Mutating a 70-residue minibinder against an alphavirus helicase domain

The target was the C-terminal helicase domain of polyprotein P1234 from Venezuelan equine encephalitis virus.

Target sequence: SISRRCTKSVTSVVSTLFYDKRMRTTNPKETKIVIDTTGSTKPKQDDLILTCFRGWVKQLQIDYKGNEIMTAAASQGLTRKGVYAVRYKVNENPLYAPTSEHVNVLLTRTEDRIVWKTLAGDPWIKILTAKYPGNFTATIEEWQAEHDA

Starting binder: QTLAELDAELERLHEQISRLADDYIESGMSKEAAEEFFRKAMKVEKKQERVFRRFVRVFEAEEAAADADQ

Structure prediction before any mutation:
């Protein structure tokens, strides 16, 4: 399949995980997926806040007042400039497996910015970042420089 | 089973899969290590999924009861 939305970095990960390396993109952007396990990032005002478990939406509305907020499932078919995905707890592990359809949707809503705020020690993130290092921002300094510009 | 008890069980299962992931990464992530990791992790994931479905069921029942009290 051919995406017009997803960045090259997102396409590389998603194509491998879900599409047998056959997904391509016409979007020229190479913006990497930012992983935040320390809480050092903040969403931009126009970022769509996503989570996989509906039970956290009320708390997200408190923590990220002013942003558009929904579950990954509810976001199907939408396109946004930036996505800020939030995982609050370990109890959601089954929703965040790398082959999960929730993860596929969560990663593919953005045309550009994507931050994945998660837990220190998230087992799936550790594996993904070790396996696909070129598709993720490695340090907070790289993320900060991109956002300061 | 309460939400707190289900949450604690999910945290214990998370610790198991987290150790498996660490072992896999430390082993160098060979094809053989990947097969072993996924075999072991699938067993834990199946239990996680079953416990998580119970958590969701209880969570939604409590949410519905709270809404009825308003």
């Amino acid at each position: 399949s051919i995406s017009r939305r997803c960045t090259k970095s997102v396409t590389s990960v998603v194509s491998t995980l879900f599409y047998d390396k056959r997904m391509r993109t016409t979007n020229p952007k190479e913006t990497k997926i930012v992983i935040d396990t320390t809480g050092s990032t903040k969403p931009k005002q126009d970022d769509l806040i996503l989570t996989c478990f509906r039970g956290w939406v009320k708390q997200l509305q408190i923590d990220y007042k002013g942003n558009e907020i929904m579950t990954a499932a509810a976001s199907q078919g939408l396109t946004r400039k930036g996505v800020y995905a939030v995982r609050y707890k370990v109890n959601e592990n089954p929703l965040y497996a790398p082959t999960s359809e929730h993860v596929n949707v969560l990663l593919t809503r953005t045309e550009d910015r994507i931050v994945w705020k998660t837990l220190a020690g998230d087992p799936w993130i550790k594996i993904l970042t070790a396996k696909y290092p070129g598709n993720f921002t490695a340090t907070i300094e790289e993320w900060q420089a991109e956002h300061d510009a | 089973q309460t939400l707190a008890e289900l949450d604690a069980e999910l945290e214990r299962l998370h610790e198991q899969i987290s150790r498996l992931a660490d072992d896999y990464i430390e082993s160098g992530m060979s094809k053989e290590a990947a097969e072993e990791f996924f075999r072991k992790a699938m067993k834990v994931e199946k239990k996680q999924e079953r416990v998580f479905r119970r958590f969701v069921r209880v969570f939604e029942a409590e949410e519905a009861a709270a809404d009825a009290d308003q």

All structures and effects on binding described here came from a prediction model, and none was measured in a laboratory.

Round 1 tried p.Phe59Leu in the binder's second helix, which gave a poorer predicted binder than the starting design. Phe59 had rested against target Phe53 and Gly55, whereas leucine only grazed Phe53, and the binder's nearby Phe55 lost its contact with that ring too. Leucine probably lacked the reach to cover this patch. The starting design remained the running best.

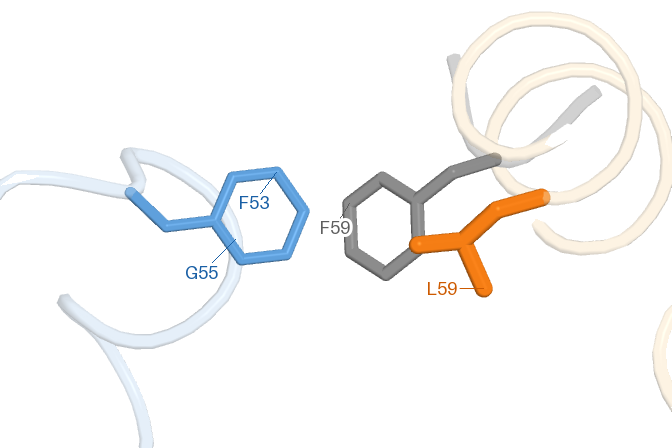
The p.Phe59Leu site, with the old side chain in gray, the new one in orange, and target Phe53 and Gly55 in blue. Dashes in these pictures mark polar contacts in a single prediction; the description keeps to bonds found in a majority of the models.

In round 2, p.Gln48Glu was predicted to be beneficial and became the running best. Gln48, in the second helix, had touched target Pro94. Glutamate kept that contact and also lay against target Asn93, forming a hydrogen bond to it while binder His14 lost its own. Binder Glu45 also came up against Pro94. A carboxylate is a good acceptor for an asparagine amide, which may have contributed.

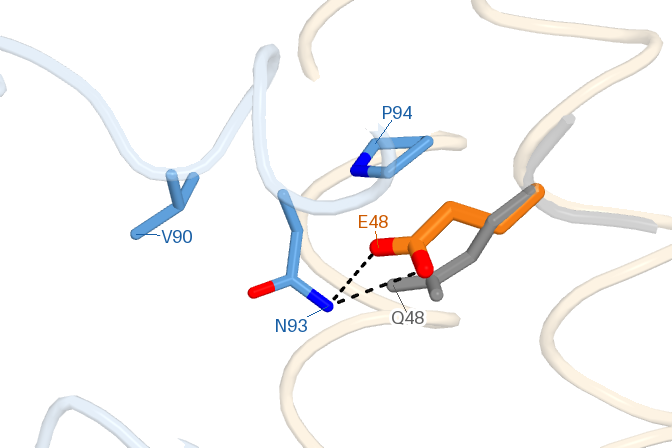
Binder mutation p.Gln48Glu beside target Val90, Asn93 and Pro94.

Round 3 combined p.Glu48Asp + p.Glu49Phe, and the variant was far less likely to bind, by the model. It could not be placed reliably on the target, so there were no new contacts to interpret. Aspartate shortened the side chain that had reached target Asn93, and phenylalanine put a bulky ring where Glu49 had only skimmed target Pro94. This round alone could not separate their effects.

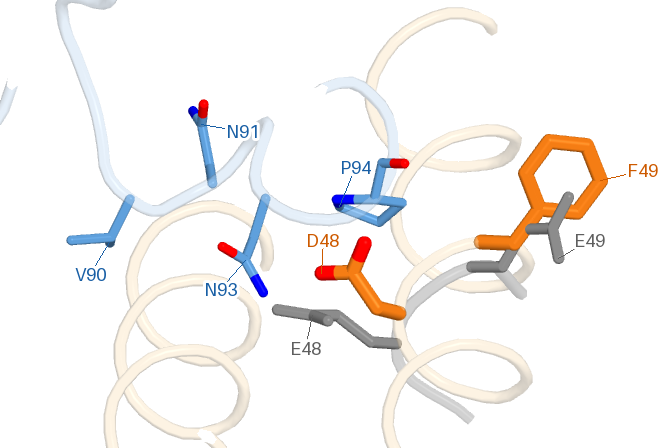
The p.Glu48Asp + p.Glu49Phe variant laid onto the earlier design's pose, near target Val90, Asn91, Asn93 and Pro94.

Round 4 made p.His14Tyr in the first helix, and predicted binding was improved. Histidine had sat against target Val90 and Pro123, and tyrosine kept both while extending to Asn93. The larger ring seemed to fill the space between these two stretches of the target better. Binder Ser18 lost its hydrogen bond to target Lys126, and binder Glu45 eased away from target Pro94. Tyr14 joined Glu48 in the running best.

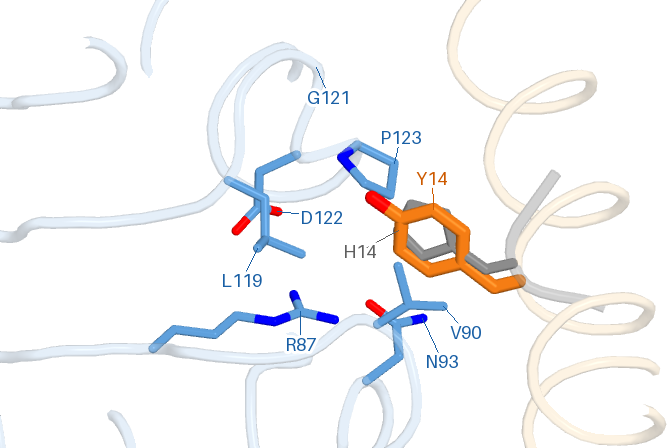
A view of p.His14Tyr among target residues including Val90, Asn93 and Pro123.

Round 5 reversed an earlier change with p.Glu48Gln, which was predicted to be deleterious. Glutamine touched target Asn93 and Pro94 just as glutamate had, hydrogen bond included, and binder Ser18 even regained its bond to target Lys126. The contacts therefore did not explain the loss. Since the two side chains are nearly the same shape, the negative charge may have mattered, although no salt bridge was seen there.

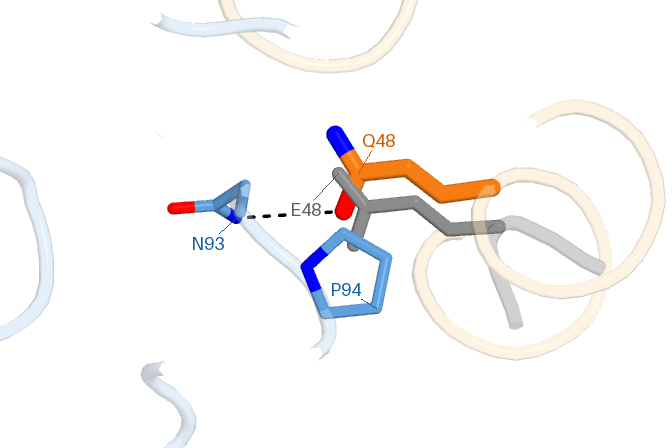
The p.Glu48Gln mutation next to target Asn93 and Pro94.

With p.Tyr14Lys + p.Glu60Lys in round 6, predicted binding was greatly reduced. Lys14 still met target Val90 and Pro123 but not Asn93. In the second helix, Glu60 had formed a salt bridge with target Arg54, and lysine replaced it with a like charge that made little contact. Binder Ala21 also lost target Pro123, while binder Tyr24 and Ile25 lost target Ile127. The missing ring, the reversed charge or both could have been responsible.

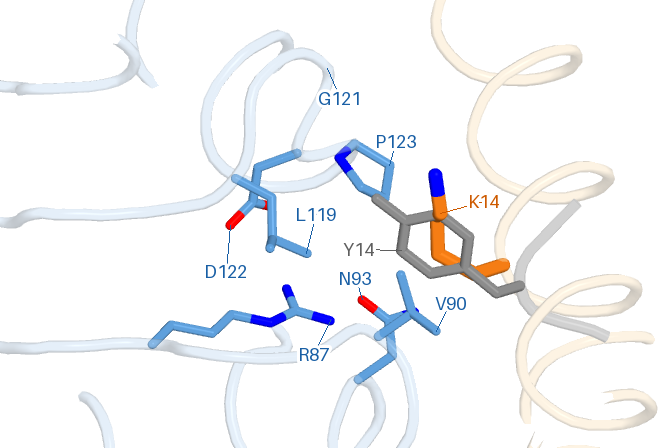
The p.Tyr14Lys site, framed by target Val90, Asn93, Pro123 and their neighbors.

Round 7 tested p.Glu48Asp alone and produced a much poorer predicted binder. As in round 3, the model found no dependable binding arrangement, so aspartate was enough to cause that failure without Phe49. It has the charge of glutamate but is one methylene shorter, which suggested that the acid also needed the length to reach target Asn93 and Pro94.

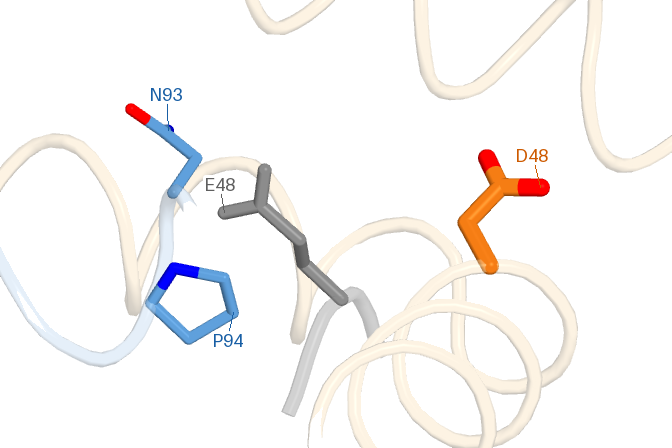
The p.Glu48Asp variant superposed on the earlier design's pose, with target Asn93 and Pro94.

Round 8 paired p.Tyr14Lys + p.Phe59Leu, a combination predicted to be very harmful. Lysine again gave up the contact with target Asn93. In the running best, Phe59 covered target Phe53, Gly55 and Trp56, and leucine retained only Phe53. Leu59 had already been unfavorable alone. Lys14 was also suspect, being a charged residue beside nonpolar target Val90 and Pro123, but it was never tested by itself.

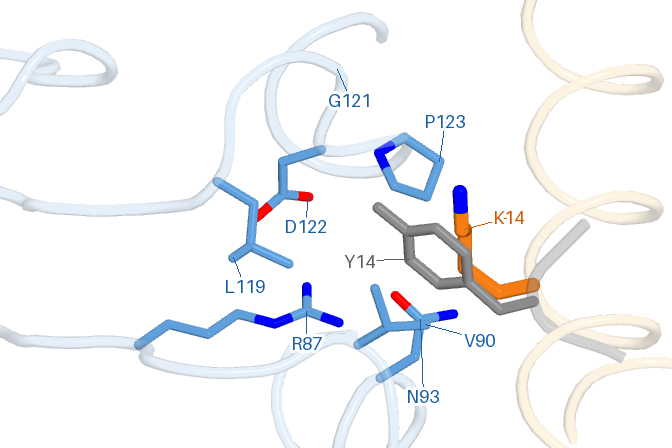
A close-up of p.Tyr14Lys with target residues including Arg87, Val90, Asn93 and Pro123.

In round 9, p.Glu45Leu + p.Glu48Met made the design much less likely to bind, by the model. Glu45 had only brushed the target, and leucine there made a nonpolar contact with target Trp124. Met48 stayed against target Asn93 and Pro94 but lost the hydrogen bond, and binder Phe52 came away from Pro94. The result fitted a preference for glutamate at position 48, though Leu45 may have played a part.

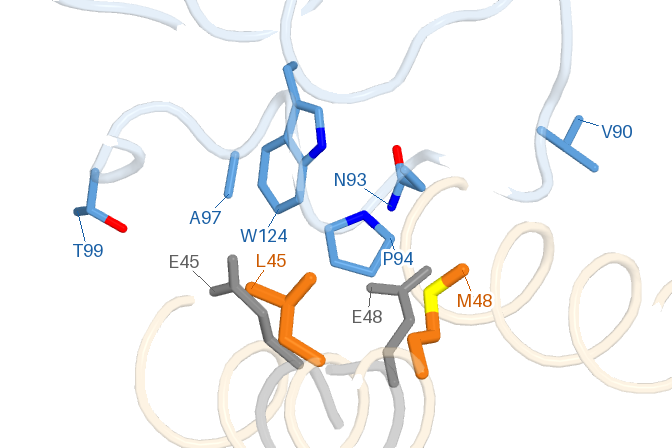
Mutations p.Glu45Leu + p.Glu48Met near target Asn93, Pro94, Ala97 and Trp124.

Round 10 introduced p.Phe59Met, and predicted binding was essentially unchanged. Methionine held on to target Phe53 while letting go of Gly55 and Trp56, so those latter contacts appeared dispensable. Its long, flexible side chain may have settled against the target's ring better than branched leucine did. The running best kept Phe59.

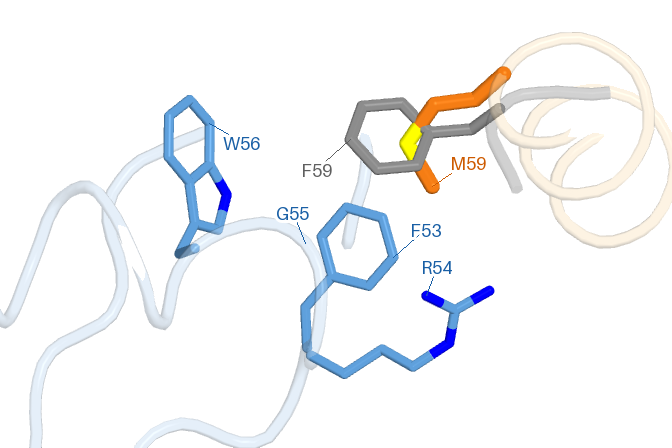
The p.Phe59Met mutation facing target Phe53, Arg54, Gly55 and Trp56.

Round 11 placed p.Leu10Arg in the first helix and was predicted to be strongly deleterious. Leucine had touched target Asn91. Arginine lay along both Val90 and Asn91 and hydrogen bonded to their backbone, while binder Tyr14 gained bonds to the backbone of target Ala120 and Asp122. Binder Phe52 did lose target Pro94, but the contacts hardly accounted for so large a drop. One possible cost was confining a long, charged side chain that prefers to be in water.

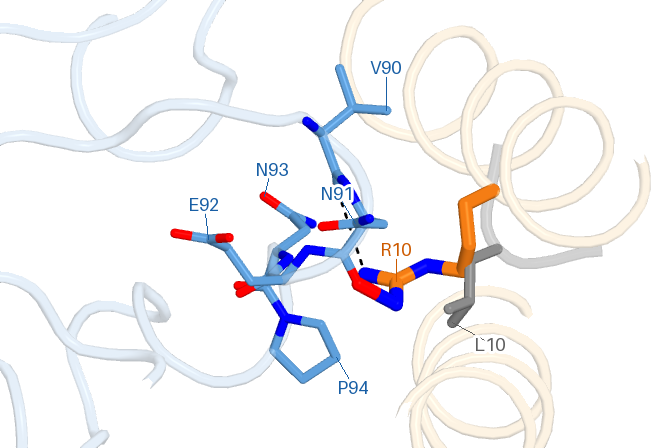
Binder mutation p.Leu10Arg alongside the target stretch from Val90 to Pro94.

Round 12 brought p.Leu10Ala + p.Ile17Met, both in the first helix, and yielded a better predicted binder. Alanine still touched target Asn91, and methionine sat against target Pro123 and Trp124 as isoleucine had. The differences lay around them. Binder Asp7 traded a hydrogen bond with target Asn91 for a salt bridge with target Lys89, binder Glu11 met target Val90, and binder Tyr14 bonded to the backbone of target Ala120. Binder Phe52 and Phe55 lost target Pro94 and Phe53, respectively. A smaller residue at position 10 may have let the helix seat more comfortably. Both mutations were carried into the running best.

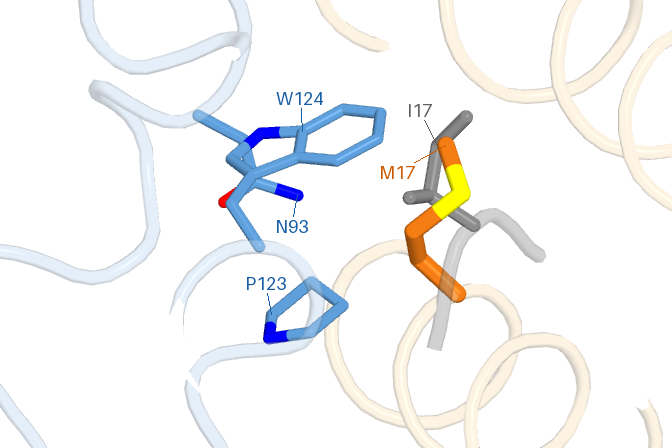
The p.Ile17Met site with target Asn93, Pro123 and Trp124.

In round 13, p.Tyr14Val + p.Phe55Tyr was predicted to be neutral and was not adopted. Valine preserved the contacts with target Val90, Asn93 and Pro123 but not those with the loop from Ala120 to Asp122. Phe55 had leaned on target Trp56 and Lys89, whereas Tyr55 made only glancing contacts. Unless the mutations offset each other, the backbone hydrogen bonds made by Tyr14 were not essential.

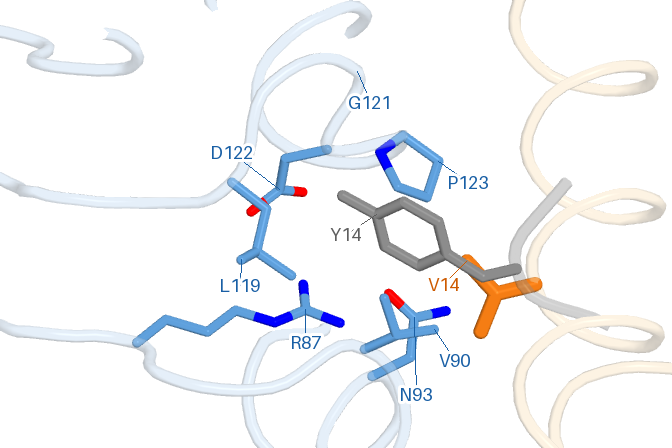
A view of p.Tyr14Val with target Val90, Asn93 and Gly121 to Pro123.

Round 14 applied p.Ala10Leu, and predicted binding was reduced. Either side chain touched target Asn91, but with leucine, binder Asp7 left target Lys89 and returned to Asn91, and binder Ile25 lost target Ile127. Because Met17 stayed in place, this comparison showed that alanine itself was useful in the model. It left the contribution of methionine unsettled.

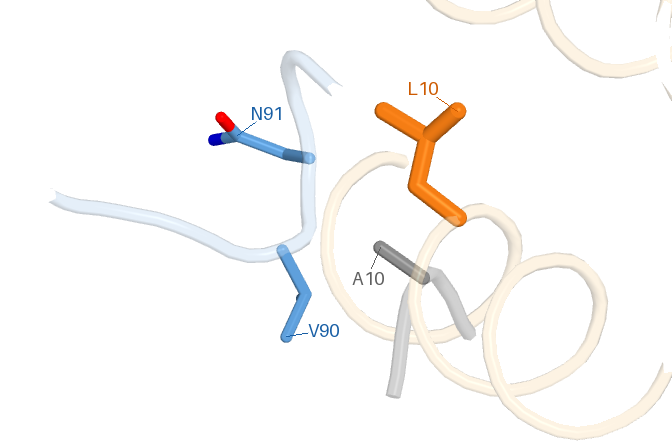
The p.Ala10Leu mutation opposite target Val90 and Asn91.

Round 15 tried p.Ala10Ile, which was predicted to be very harmful. Isoleucine reached target Val90 as well as Asn91, but binder Glu11 lost Val90 and the salt bridge from binder Asp7 to target Lys89 disappeared again. Bulk branching close to the helix backbone probably crowded this target loop. As with arginine, extra contact at position 10 came with a poorer prediction.

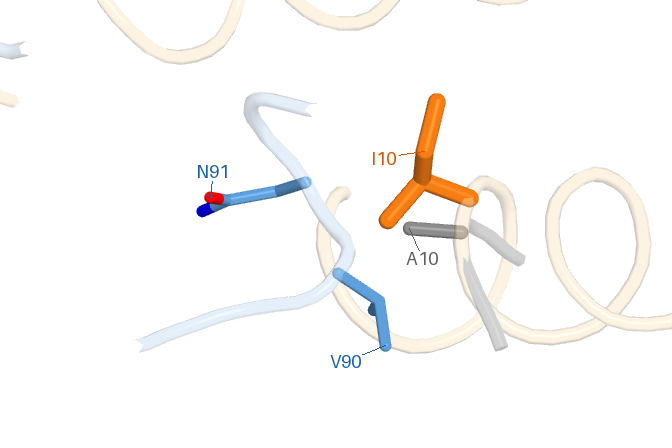
A close-up of p.Ala10Ile with target Val90 and Asn91.

The round 16 variant, p.Tyr14Leu + p.Phe52Met, was less likely to bind, by the model. Leu14 kept the same target partners as valine had, likewise without the backbone hydrogen bonds. In the second helix, Phe52 had nestled among target Phe53, Asn91, Glu92 and Leu95, and methionine lost Phe53 and Asn91 while picking up Pro94. A salt bridge from binder Asp67 to target Lys58 also went. Loss of the ring at position 52 was a plausible cause, but neither mutation was isolated.

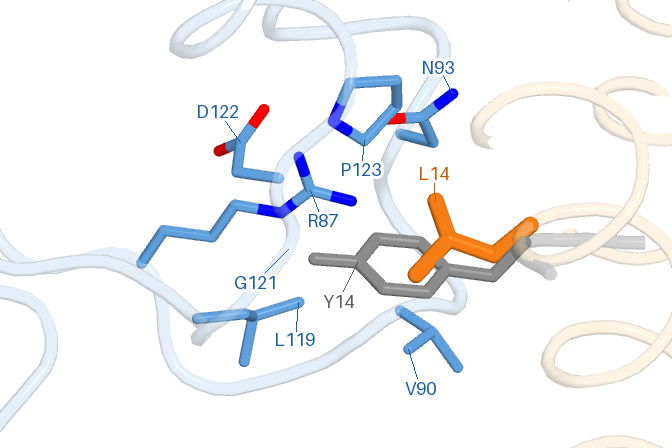
The p.Tyr14Leu site among target Val90, Asn93, Gly121, Asp122 and Pro123.

Round 17 combined p.Ala10Val + p.Met29Asn and gave a poorer predicted binder. Valine touched target Asn91 as alanine had. Met29, in the loop between the binder's helices, had lain across target Ala130 and Lys131. Asparagine stayed on Lys131 and hydrogen bonded to it, but lost Ala130. The new bond may have been a poor trade for nonpolar contact, or the added bulk at position 10 may have been the cost.

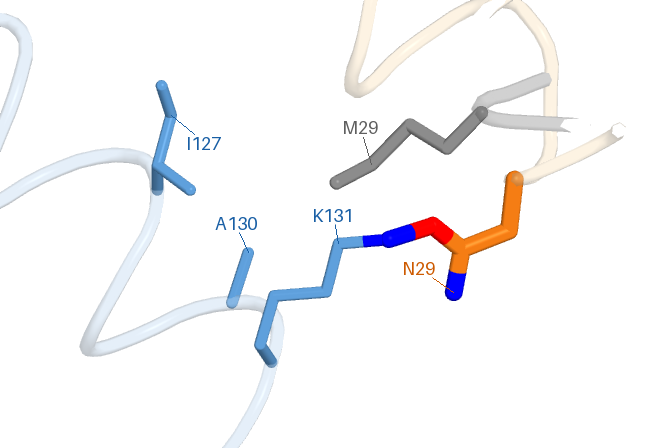
Binder mutation p.Met29Asn near target Ile127, Ala130 and Lys131.

For p.Tyr14His + p.Phe52Ser in round 18, predicted binding was sharply reduced. Histidine retained only target Val90 and Pro123, undoing the change from round 4. Serine hydrogen bonded to the backbone of target Asn91 but was too small to cover the surface around target Phe53 and Leu95. Both mutations probably contributed, in unknown proportions.

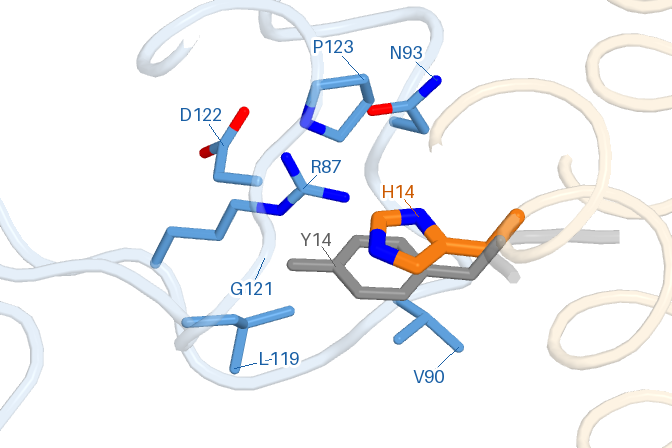
The p.Tyr14His mutation with target Val90, Asn93, Pro123 and surrounding residues.

Round 19 tested p.Ala21Tyr + p.Phe59Tyr, which was predicted to be highly deleterious. Ala21, in the first helix, had fitted against target Pro123 and Ile127, but tyrosine there merely grazed Ile127. Tyr59 kept target Phe53 and Gly55, bonded to the Gly55 backbone and lost Trp56. The binder shifted on the target, separating its Asp7 from target Lys89 and its Tyr14 from target Ala120 and Gly121. A large ring at position 21 may have forced the shift, although Tyr59 could not be ruled out.

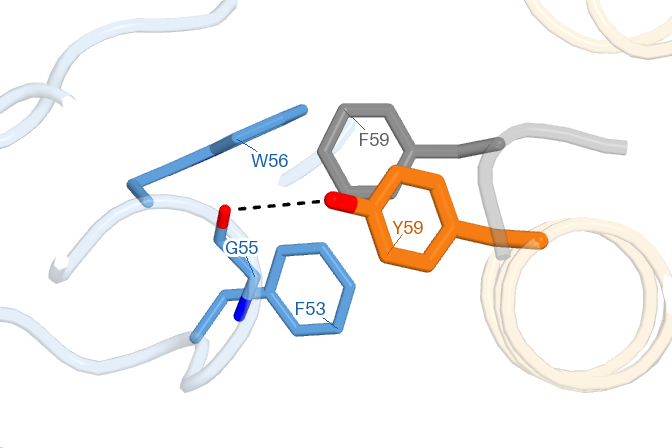
The p.Phe59Tyr site beside target Phe53, Gly55 and Trp56.

The best design overall was the one from round 12, carrying p.Leu10Ala + p.His14Tyr + p.Ile17Met + p.Gln48Glu. It was a far better predicted binder than the starting design, and its interface was modelled with confidence.

Final binder: QTLAELDAEAERLYEQMSRLADDYIESGMSKEAAEEFFRKAMKVEKKEERVFRRFVRVFEAEEAAADADQ

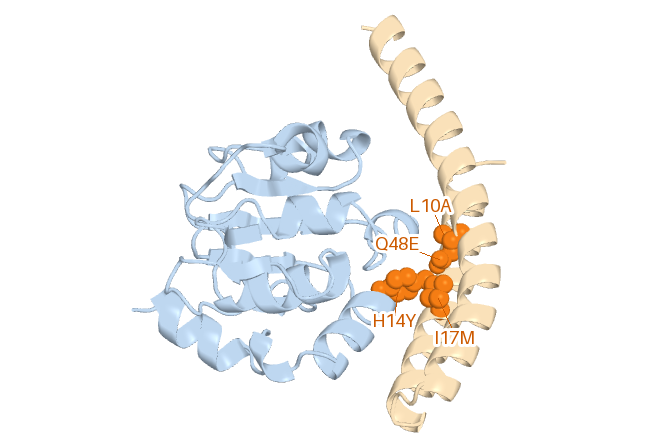
The whole final complex, with the target in pale blue, the binder in pale orange and the side chains that differ from the start as orange spheres.

Taken together, the predictions favored a binder that fitted closely around the target stretch from Lys89 to Leu95. The clearest preferences were glutamate at binder position 48, facing target Asn93 and Pro94, and a small alanine at position 10, facing target Asn91. At position 14, tyrosine did better than histidine and bridged target Val90, Asn93 and Pro123, though valine was tolerated alongside Tyr55. Position 59 suited phenylalanine or methionine against target Phe53. Evidence from paired mutations, which was less direct, supported keeping aromatic Phe52, small Ala21, nonpolar Met17 and Met29, and acidic Glu60 opposite target Arg54.

The predictions argued against shortening or neutralizing binder Glu48, enlarging position 10, or putting leucine at position 59. Combinations with lysine at positions 14 or 60, serine at 52 or tyrosine at 21 also fared badly. Several poorer predicted binders had gained hydrogen bonds or contacts, so the model appeared to favor side chains of suitable size and charge over those that simply touched more of the target.